Mutational analysis of a minibinder against a YgjP-like protein

The target is a YgjP-like metallopeptidase domain-containing protein.

Target sequence: MARVRIYDTEIEYSVSYRDIKYPRLEFKTGKLILVLPKNYGNEKKLIEKYRDWIYRKKLTIEEAKRIARKKKIENRDEKELKNFVKEIVNEYSKEMKAKVNRIYFRRLKSKWGSCSSKGNLSFNILLKYLPNELVKYVVYHEITHLKERRHNKKFWEIISKKFRDYEKKEKELLAYWFLIQEIERIE

Starting binder sequence: EVWEMEYGPRYLIHPKEITEEVVKNIFNSLKEDYGDEEAKDIVEEFLWERDEDVEKYEKLMEEWR

Modelled complex:
């Protein structure tokens, strides 16, 4: 475990050396992880180069963790989640006149949901811990990708017509992400 | 170059020019941590944001799996 000072904060980080060509910087459970090629020589220069991004992400994560302290998780079973999501997908796809190909439920490690280029929707089984309004938001977000692939102005215009508070929803999703990652690791 | 994924804080550093070798190395790196399907979704988003030929790389990723 190492520490580095960036502006007014200290950042704890660890290094993971892998058989890869390109470095990654990740925040997992609020801790910075450098995923580096074997023989990478100067991790501190890497941190310095991207210090503004690291700092902003640390602040964002700290806000998310503060929000998470006041949140309660749901504990529906997987069948209940799957039935609820399928119902919402059916409702939203009709409303938006969007064609959904297949729906998958998976334990995703980086996201709450995804939309493939072929129109397949994948949803994280961990959504079972989220309140219904956030689950609905994730479903709407992924279906919107059938209309607009990029997170551009048009994408957010579609989102905001249904969820005017989408910025709050995004912050809440991040808060639940860290809360639930800690709960699953403990178990 | 740097790319931030949609959910969860991640930061991927890669060469500026996007070639098949670059995409393959990114895909393989992500597969190690996230598995084939999630890595494919992440790479597709990466390519969409850069106006790259997603269909070409979707076929290539099926071969690289």
């Amino acid at each position: 475990m190492a520490r580095v000072r960036i502006y007014d904060t200290e950042i704890e980080y660890s290094v993971s050396y892998r058989d890869i060509k390109y470095p990654r910087l990740e925040f997992k459970t609020g801790k910075l992880i450098l995923v580096l090629p074997k023989n990478y020589g100067n991790e501190k220069k890497l941190i310095e180069k991207y210090r503004d991004w690291i700092y902003r992400k640390k602040l964002t994560i700290e806000e998310a963790k503060r929000i998470a302290r006041k949140k309660k998780i749901e504990n529906r079973d997987e069948k209940e989640l799957k039935n609820f999501v399928k119902e919402i997908v059916n409702e939203y796809s009709k409303e938006m006149k969007a064609k959904v190909n297949r729906i998958y439920f998976r334990r995703l490690k980086s996201k709450w949901g995804s939309c493939s280029s072929k129109g397949n929707l994948s949803f994280n089984i961990l959504l079972k811990y989220l309140p219904n309004e956030l689950v609905k938001y994730v479903v709407y977000h992924e279906i919107t990708h059938l209309k607009e692939r990029r997170h551009n102005k048009k994408f957010w215009e579609i989102i905001s017509k249904k969820f005017r508070d989408y910025e709050k929803k995004e912050k809440e999703l991040l808060a639940y992400w860290f809360l639930i990652q800690e709960i699953e690791r403990i178990e | 170059e740097v790319w931030e994924m949609e959910y969860g804080p991640r930061y991927l550093i890669h060469p500026k020019e996007i070639t098949e070798e670059v995409v393959k190395n990114i895909f393989n790196s992500l597969k190690e941590d996230y598995g084939d399907e999630e890595a494919k979704d992440i790479v597709e988003e990466f390519l969409w944001e850069r106006d790259e030929d997603v269909e070409k790389y979707e076929k290539l990723m099926e071969e690289w799996r």

Computation, not experiment, underlies every structure and every effect on binding reported here.

(1) The binder bearing P9L+S29K is predicted to stick to the target less well than the starting sequence. In a binder loop, L9 keeps proline's contacts with target F27 and I61 and adds F178. In helix 1, K29 trades serine's hydrogen bonds to target R24 for one to the backbone of target D19. That trade may be the cost, although the two mutations are not separated.

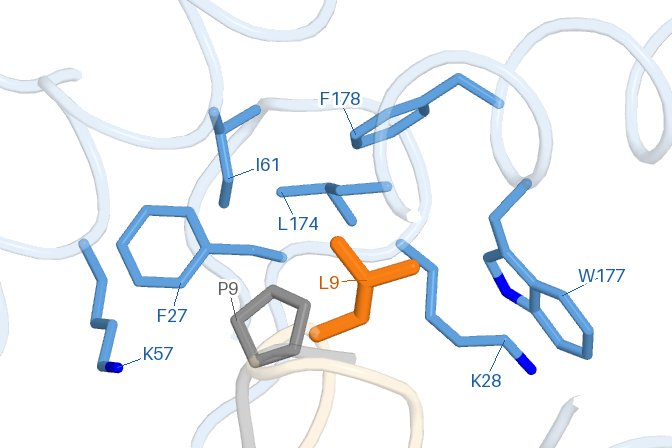
P9L near target F27, I61 and F178, with the old side chain gray, the new one orange and target residues blue. These views use one predicted model apiece and draw its polar contacts as dashes; only those that persist from model to model count as bonds in the text.

(2) The I26D variant is no different in predicted binding from the parent sequence, meaning the best design so far. In helix 1, I26 rests against target Y22, whereas aspartate finds no steady partner. This hydrophobic contact seems dispensable, and the parent is retained.

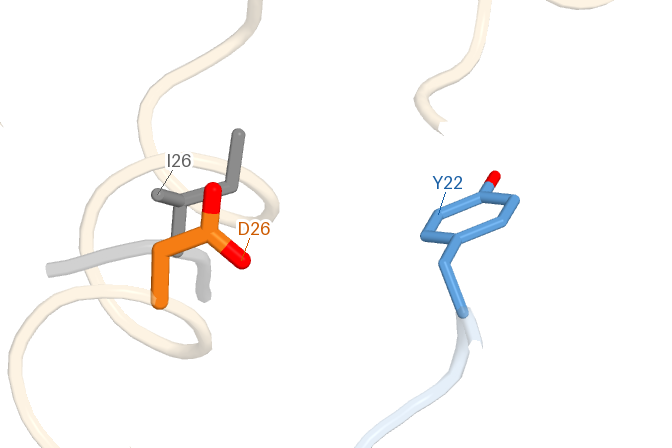
I26D beside target Y22.

(3) With E38K, predicted binding drops steeply. E38, in helix 2, lies against target L108 and K109 and hydrogen-bonds to the K109 and S110 backbone and the S110 side chain. Lysine cannot accept hydrogen bonds as a carboxylate does, which may explain the loss, but the variant cannot be placed reliably on the target.

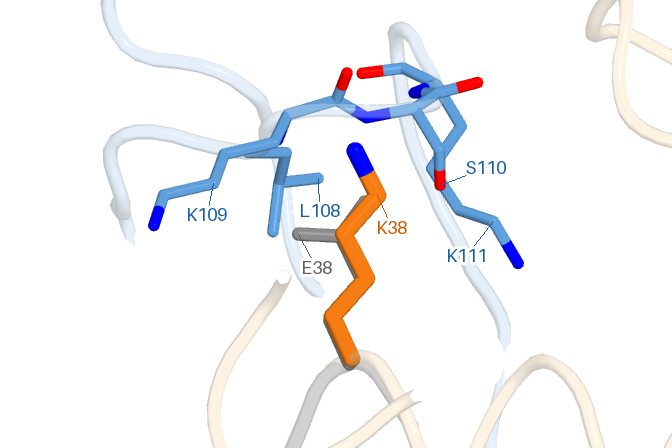
E38K laid onto the parent's pose, with target L108, K109, S110 and K111.

(4) R10M is predicted to benefit binding. In strand 2, both arginine and methionine lie against target E26, so the local contacts do not explain the gain. Elsewhere, binder E4 gains packing against target W53, while binder I13 loses target L25. R10M enters the parent sequence.

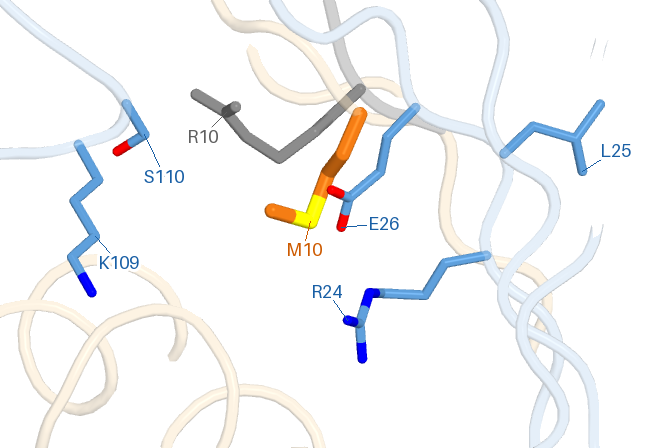
R10M with target R24, E26 and S110.

(5) Should M10R+Y11L be adopted, the target is expected to be held about equally tightly. The restored R10 touches target E26 and hydrogen-bonds to the S110 backbone. Next along the strand, L11 preserves tyrosine's backbone bond to target L25 and its packing against L25, Y50 and W53. Since M10R undoes an earlier gain, leucine plausibly compensates. The parent is unchanged.

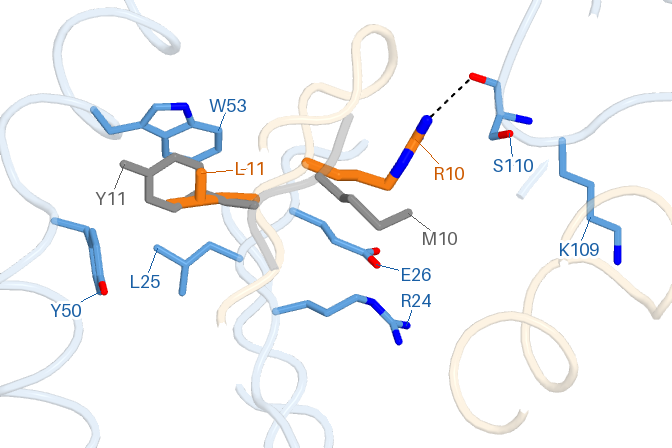
M10R+Y11L with target L25, E26, Y50, W53 and S110.

(6) Taken together, Y11V+P15M appears to disfavor binding in the model. M15 touches target Y22 from its loop, as proline does. V11, however, loses the backbone bond to target L25 and leaves Y50 and W53 for R24 and E26, while binder P9 loses its backbone bond to target F27. Valine may be too short to hold the strand in place, though P15M could contribute.

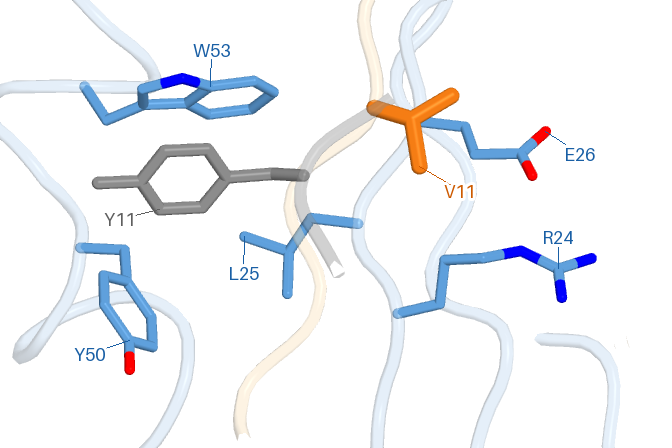
Y11V with target R24, L25, E26, Y50 and W53.

(7) The binder bearing P9F+D51G is predicted to stick better than the parent sequence. F9 keeps the backbone bond to target F27 and, where proline touches S110, packs against target F27, K57, I61 and L174. In another loop, G51 gives up a salt bridge to target R150. An aromatic ring filling a largely hydrophobic pocket is a plausible cause, but neither mutation is tested alone. Both are carried forward.

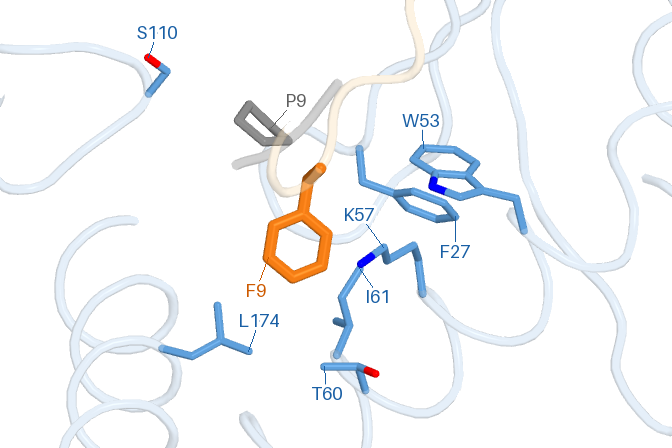
P9F with target F27, K57, I61 and L174.

(8) The F9G+M10R variant is computed to be a far weaker binder than the parent sequence. G9 retains the backbone bond to target F27 but has no side chain for the pocket. R10 loses methionine's contact with target R24 and reaches K109 and S110. The emptied pocket and the reversal of R10M probably both matter.

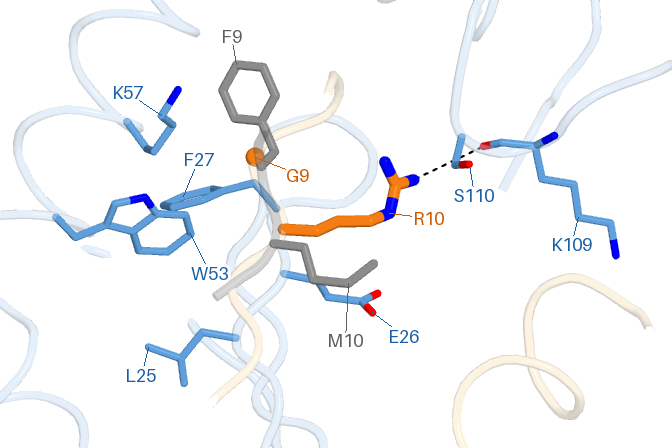
F9G+M10R with target E26, F27, K57, K109 and S110.

(9) With M10E, modelled binding goes down. Binder M10 lies across the oppositely charged target residues R24 and E26. Glutamate forms a salt bridge with the first but sits close to the second. Repulsion may outweigh the new attraction, suggesting that a neutral side chain suits this mixed surface.

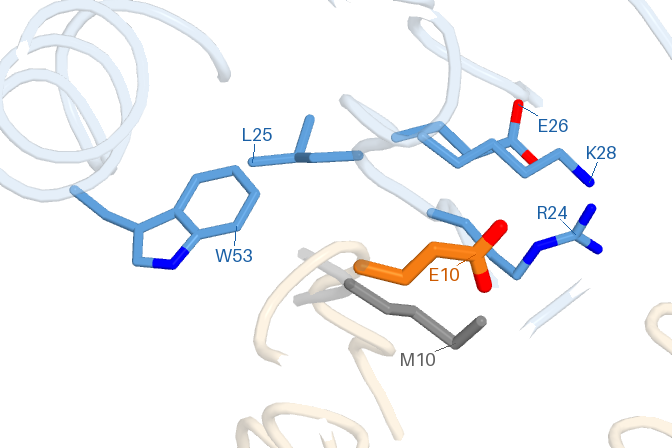
M10E with target R24, E26 and K28.

(10) Applied to the parent sequence, N25Y+E38M is predicted to be highly detrimental. In helix 1, Y25 keeps asparagine's packing against target K21 and Y22 and adds hydrogen bonds to their backbone. M38 only grazes target S110, losing all of glutamate's hydrogen bonds. This agrees with variant 3 on the importance of E38. However, binder I13, E21 and V22 also lose contacts around target K21 to P23, so N25Y may share responsibility.

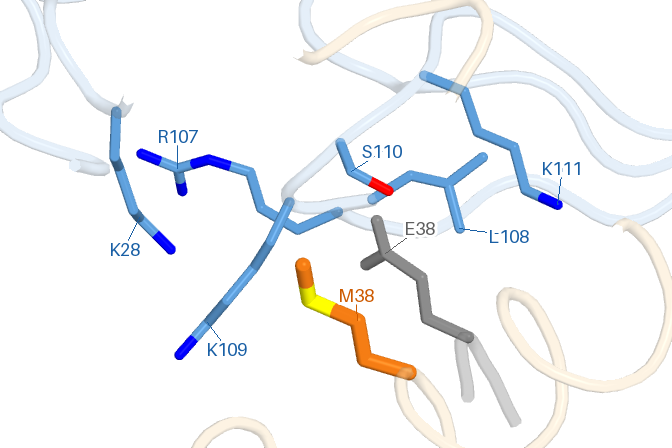
E38M with target L108, K109 and S110.

(11) Should Y11F be adopted, the predicted hold on the target is about the same. F11 keeps the backbone bond to target L25 and the packing against L25, Y50 and W53, so the tyrosine hydroxyl seems to add little. The mutation is not kept.

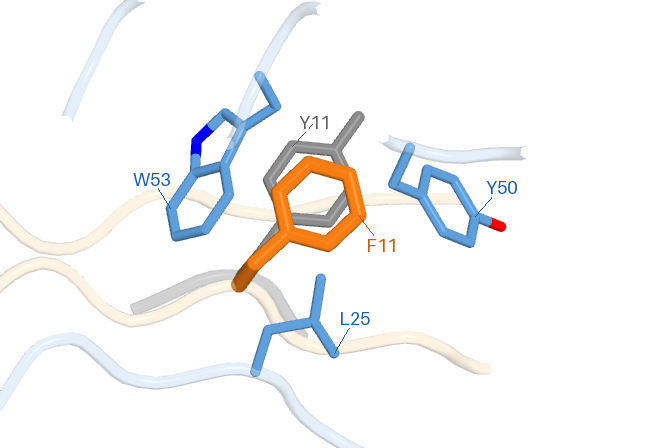
Y11F with target L25, Y50 and W53.

(12) As a pair, Y7N+Y11L appears to favor computed binding. In the binder loop, N7 replaces tyrosine's packing against target K111 with a hydrogen bond to the S110 backbone. L11 keeps its backbone bond to target L25 and still touches Y50 and W53. Variant 5 hints that leucine helps, but the share of each mutation is unresolved. Both join the parent sequence.

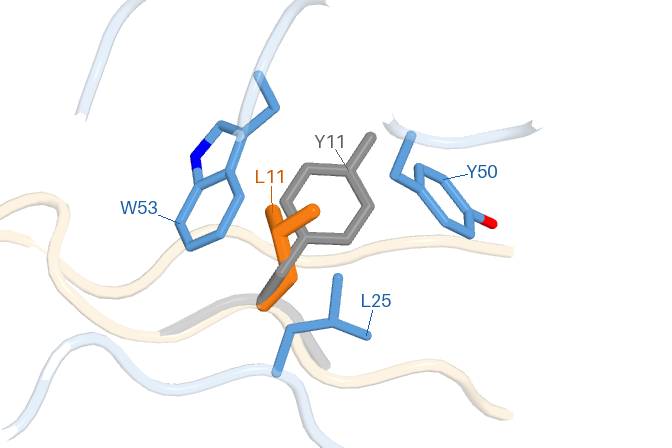
Y11L with target L25, Y50 and W53.

(13) The binder bearing E6D is predicted to stick about as well as the parent sequence. Loop residue E6 hydrogen-bonds to target H141 and H151, whereas the shorter aspartate reaches only H151. The H141 bond apparently contributes little, and E6 stays.

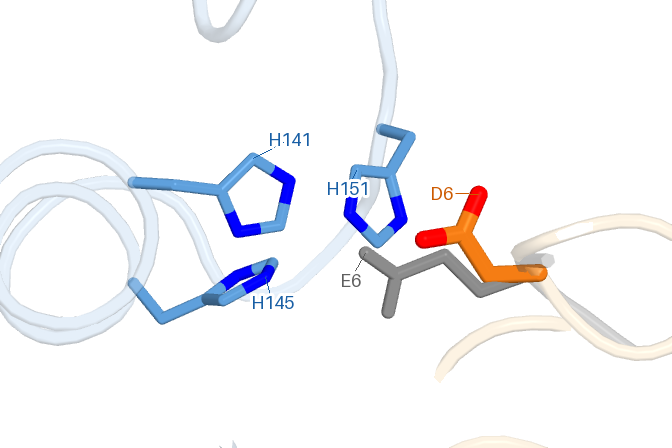
E6D with target H141, H145 and H151.

(14) The L11E+Y34W variant is modelled as a much weaker binder than the parent sequence. In helix 1, W34 preserves tyrosine's hydrogen bond to target E26 and its packing against K28, K109 and S110. E11 keeps the backbone pairing but puts a charge against target L25, Y50 and W53. Nearby, binder V2 loses target Y50, and binder E4 loses its hydrogen bond to target W53. Burying a carboxylate is a likely penalty, though the bulk of tryptophan cannot be excluded.

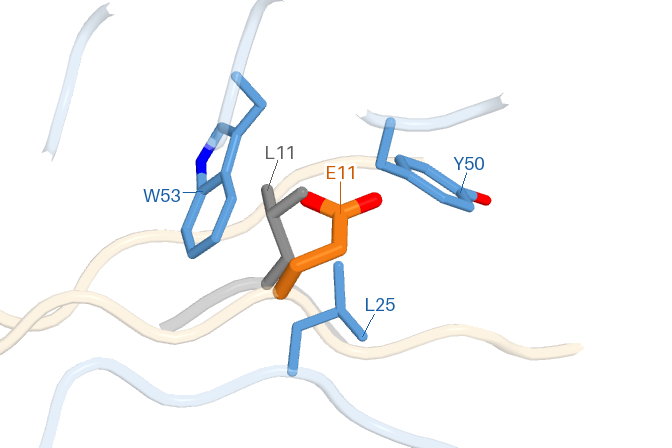
L11E with target L25, Y50 and W53.

(15) With D41Q, predicted binding stays roughly level. In helix 2, Q41 keeps aspartate's contacts with target S114 and adds a hydrogen bond to S122, while binder E44 loses one to target S117. These shifts may cancel, and the parent is retained.

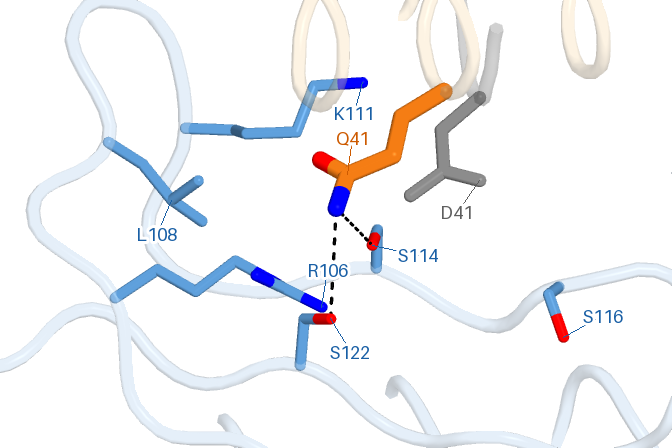
D41Q with target S114, S116 and S122.

(16) Taken on its own, E6Q appears binding-neutral in the model. Like aspartate, glutamine keeps the contacts with target H151 and loses the bond to H141. Binder position 6 therefore does not seem to need a negative charge. The mutation is not carried forward.

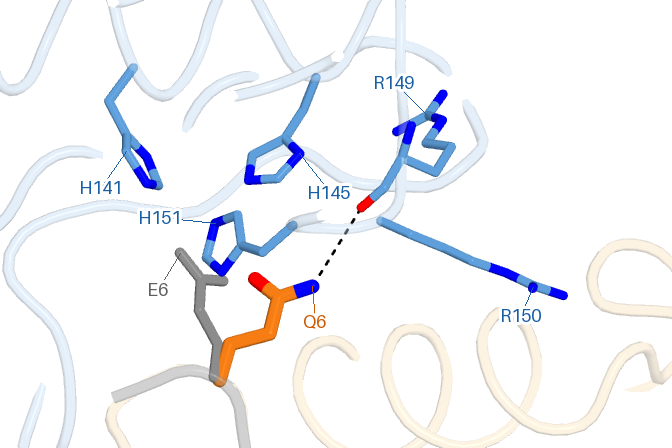
E6Q with target H141, H145 and H151.

The best design overall is variant 12, which carries Y7N+P9F+R10M+Y11L+D51G. It is predicted to bind far better than the starting sequence, and its interface is modelled with confidence.

Final binder sequence: EVWEMENGFMLLIHPKEITEEVVKNIFNSLKEDYGDEEAKDIVEEFLWERGEDVEKYEKLMEEWR

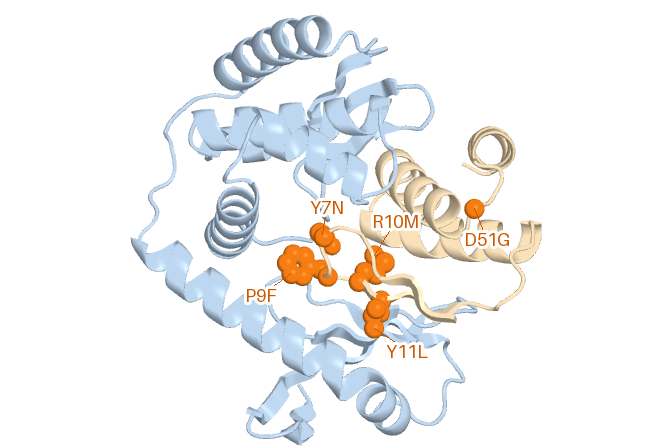
The final complex, with the target pale blue, the binder pale orange and side chains that differ from the start as orange spheres.

The predictions favor a binder whose residues 9, 11 and 13 pair backbone to backbone with target F27, L25 and P23. Along this segment they favor a large hydrophobic residue such as phenylalanine at position 9, facing target F27, I61 and L174, and neutral methionine at position 10, across target R24 and E26. Position 11, against target Y50 and W53, suits leucine or an aromatic ring. The other apparent anchor is binder E38, whose carboxylate engages the target loop at K109 and S110. Binder S29, bonded to target R24, may also be worth keeping.

Binder positions 6, 26 and 41 tolerate the substitutions tried. The predictions disfavor charge at position 10 and lysine at 38. On the less direct evidence of paired mutations, they also disfavor glycine at 9, valine or glutamate at 11, lysine at 29 and methionine at 38.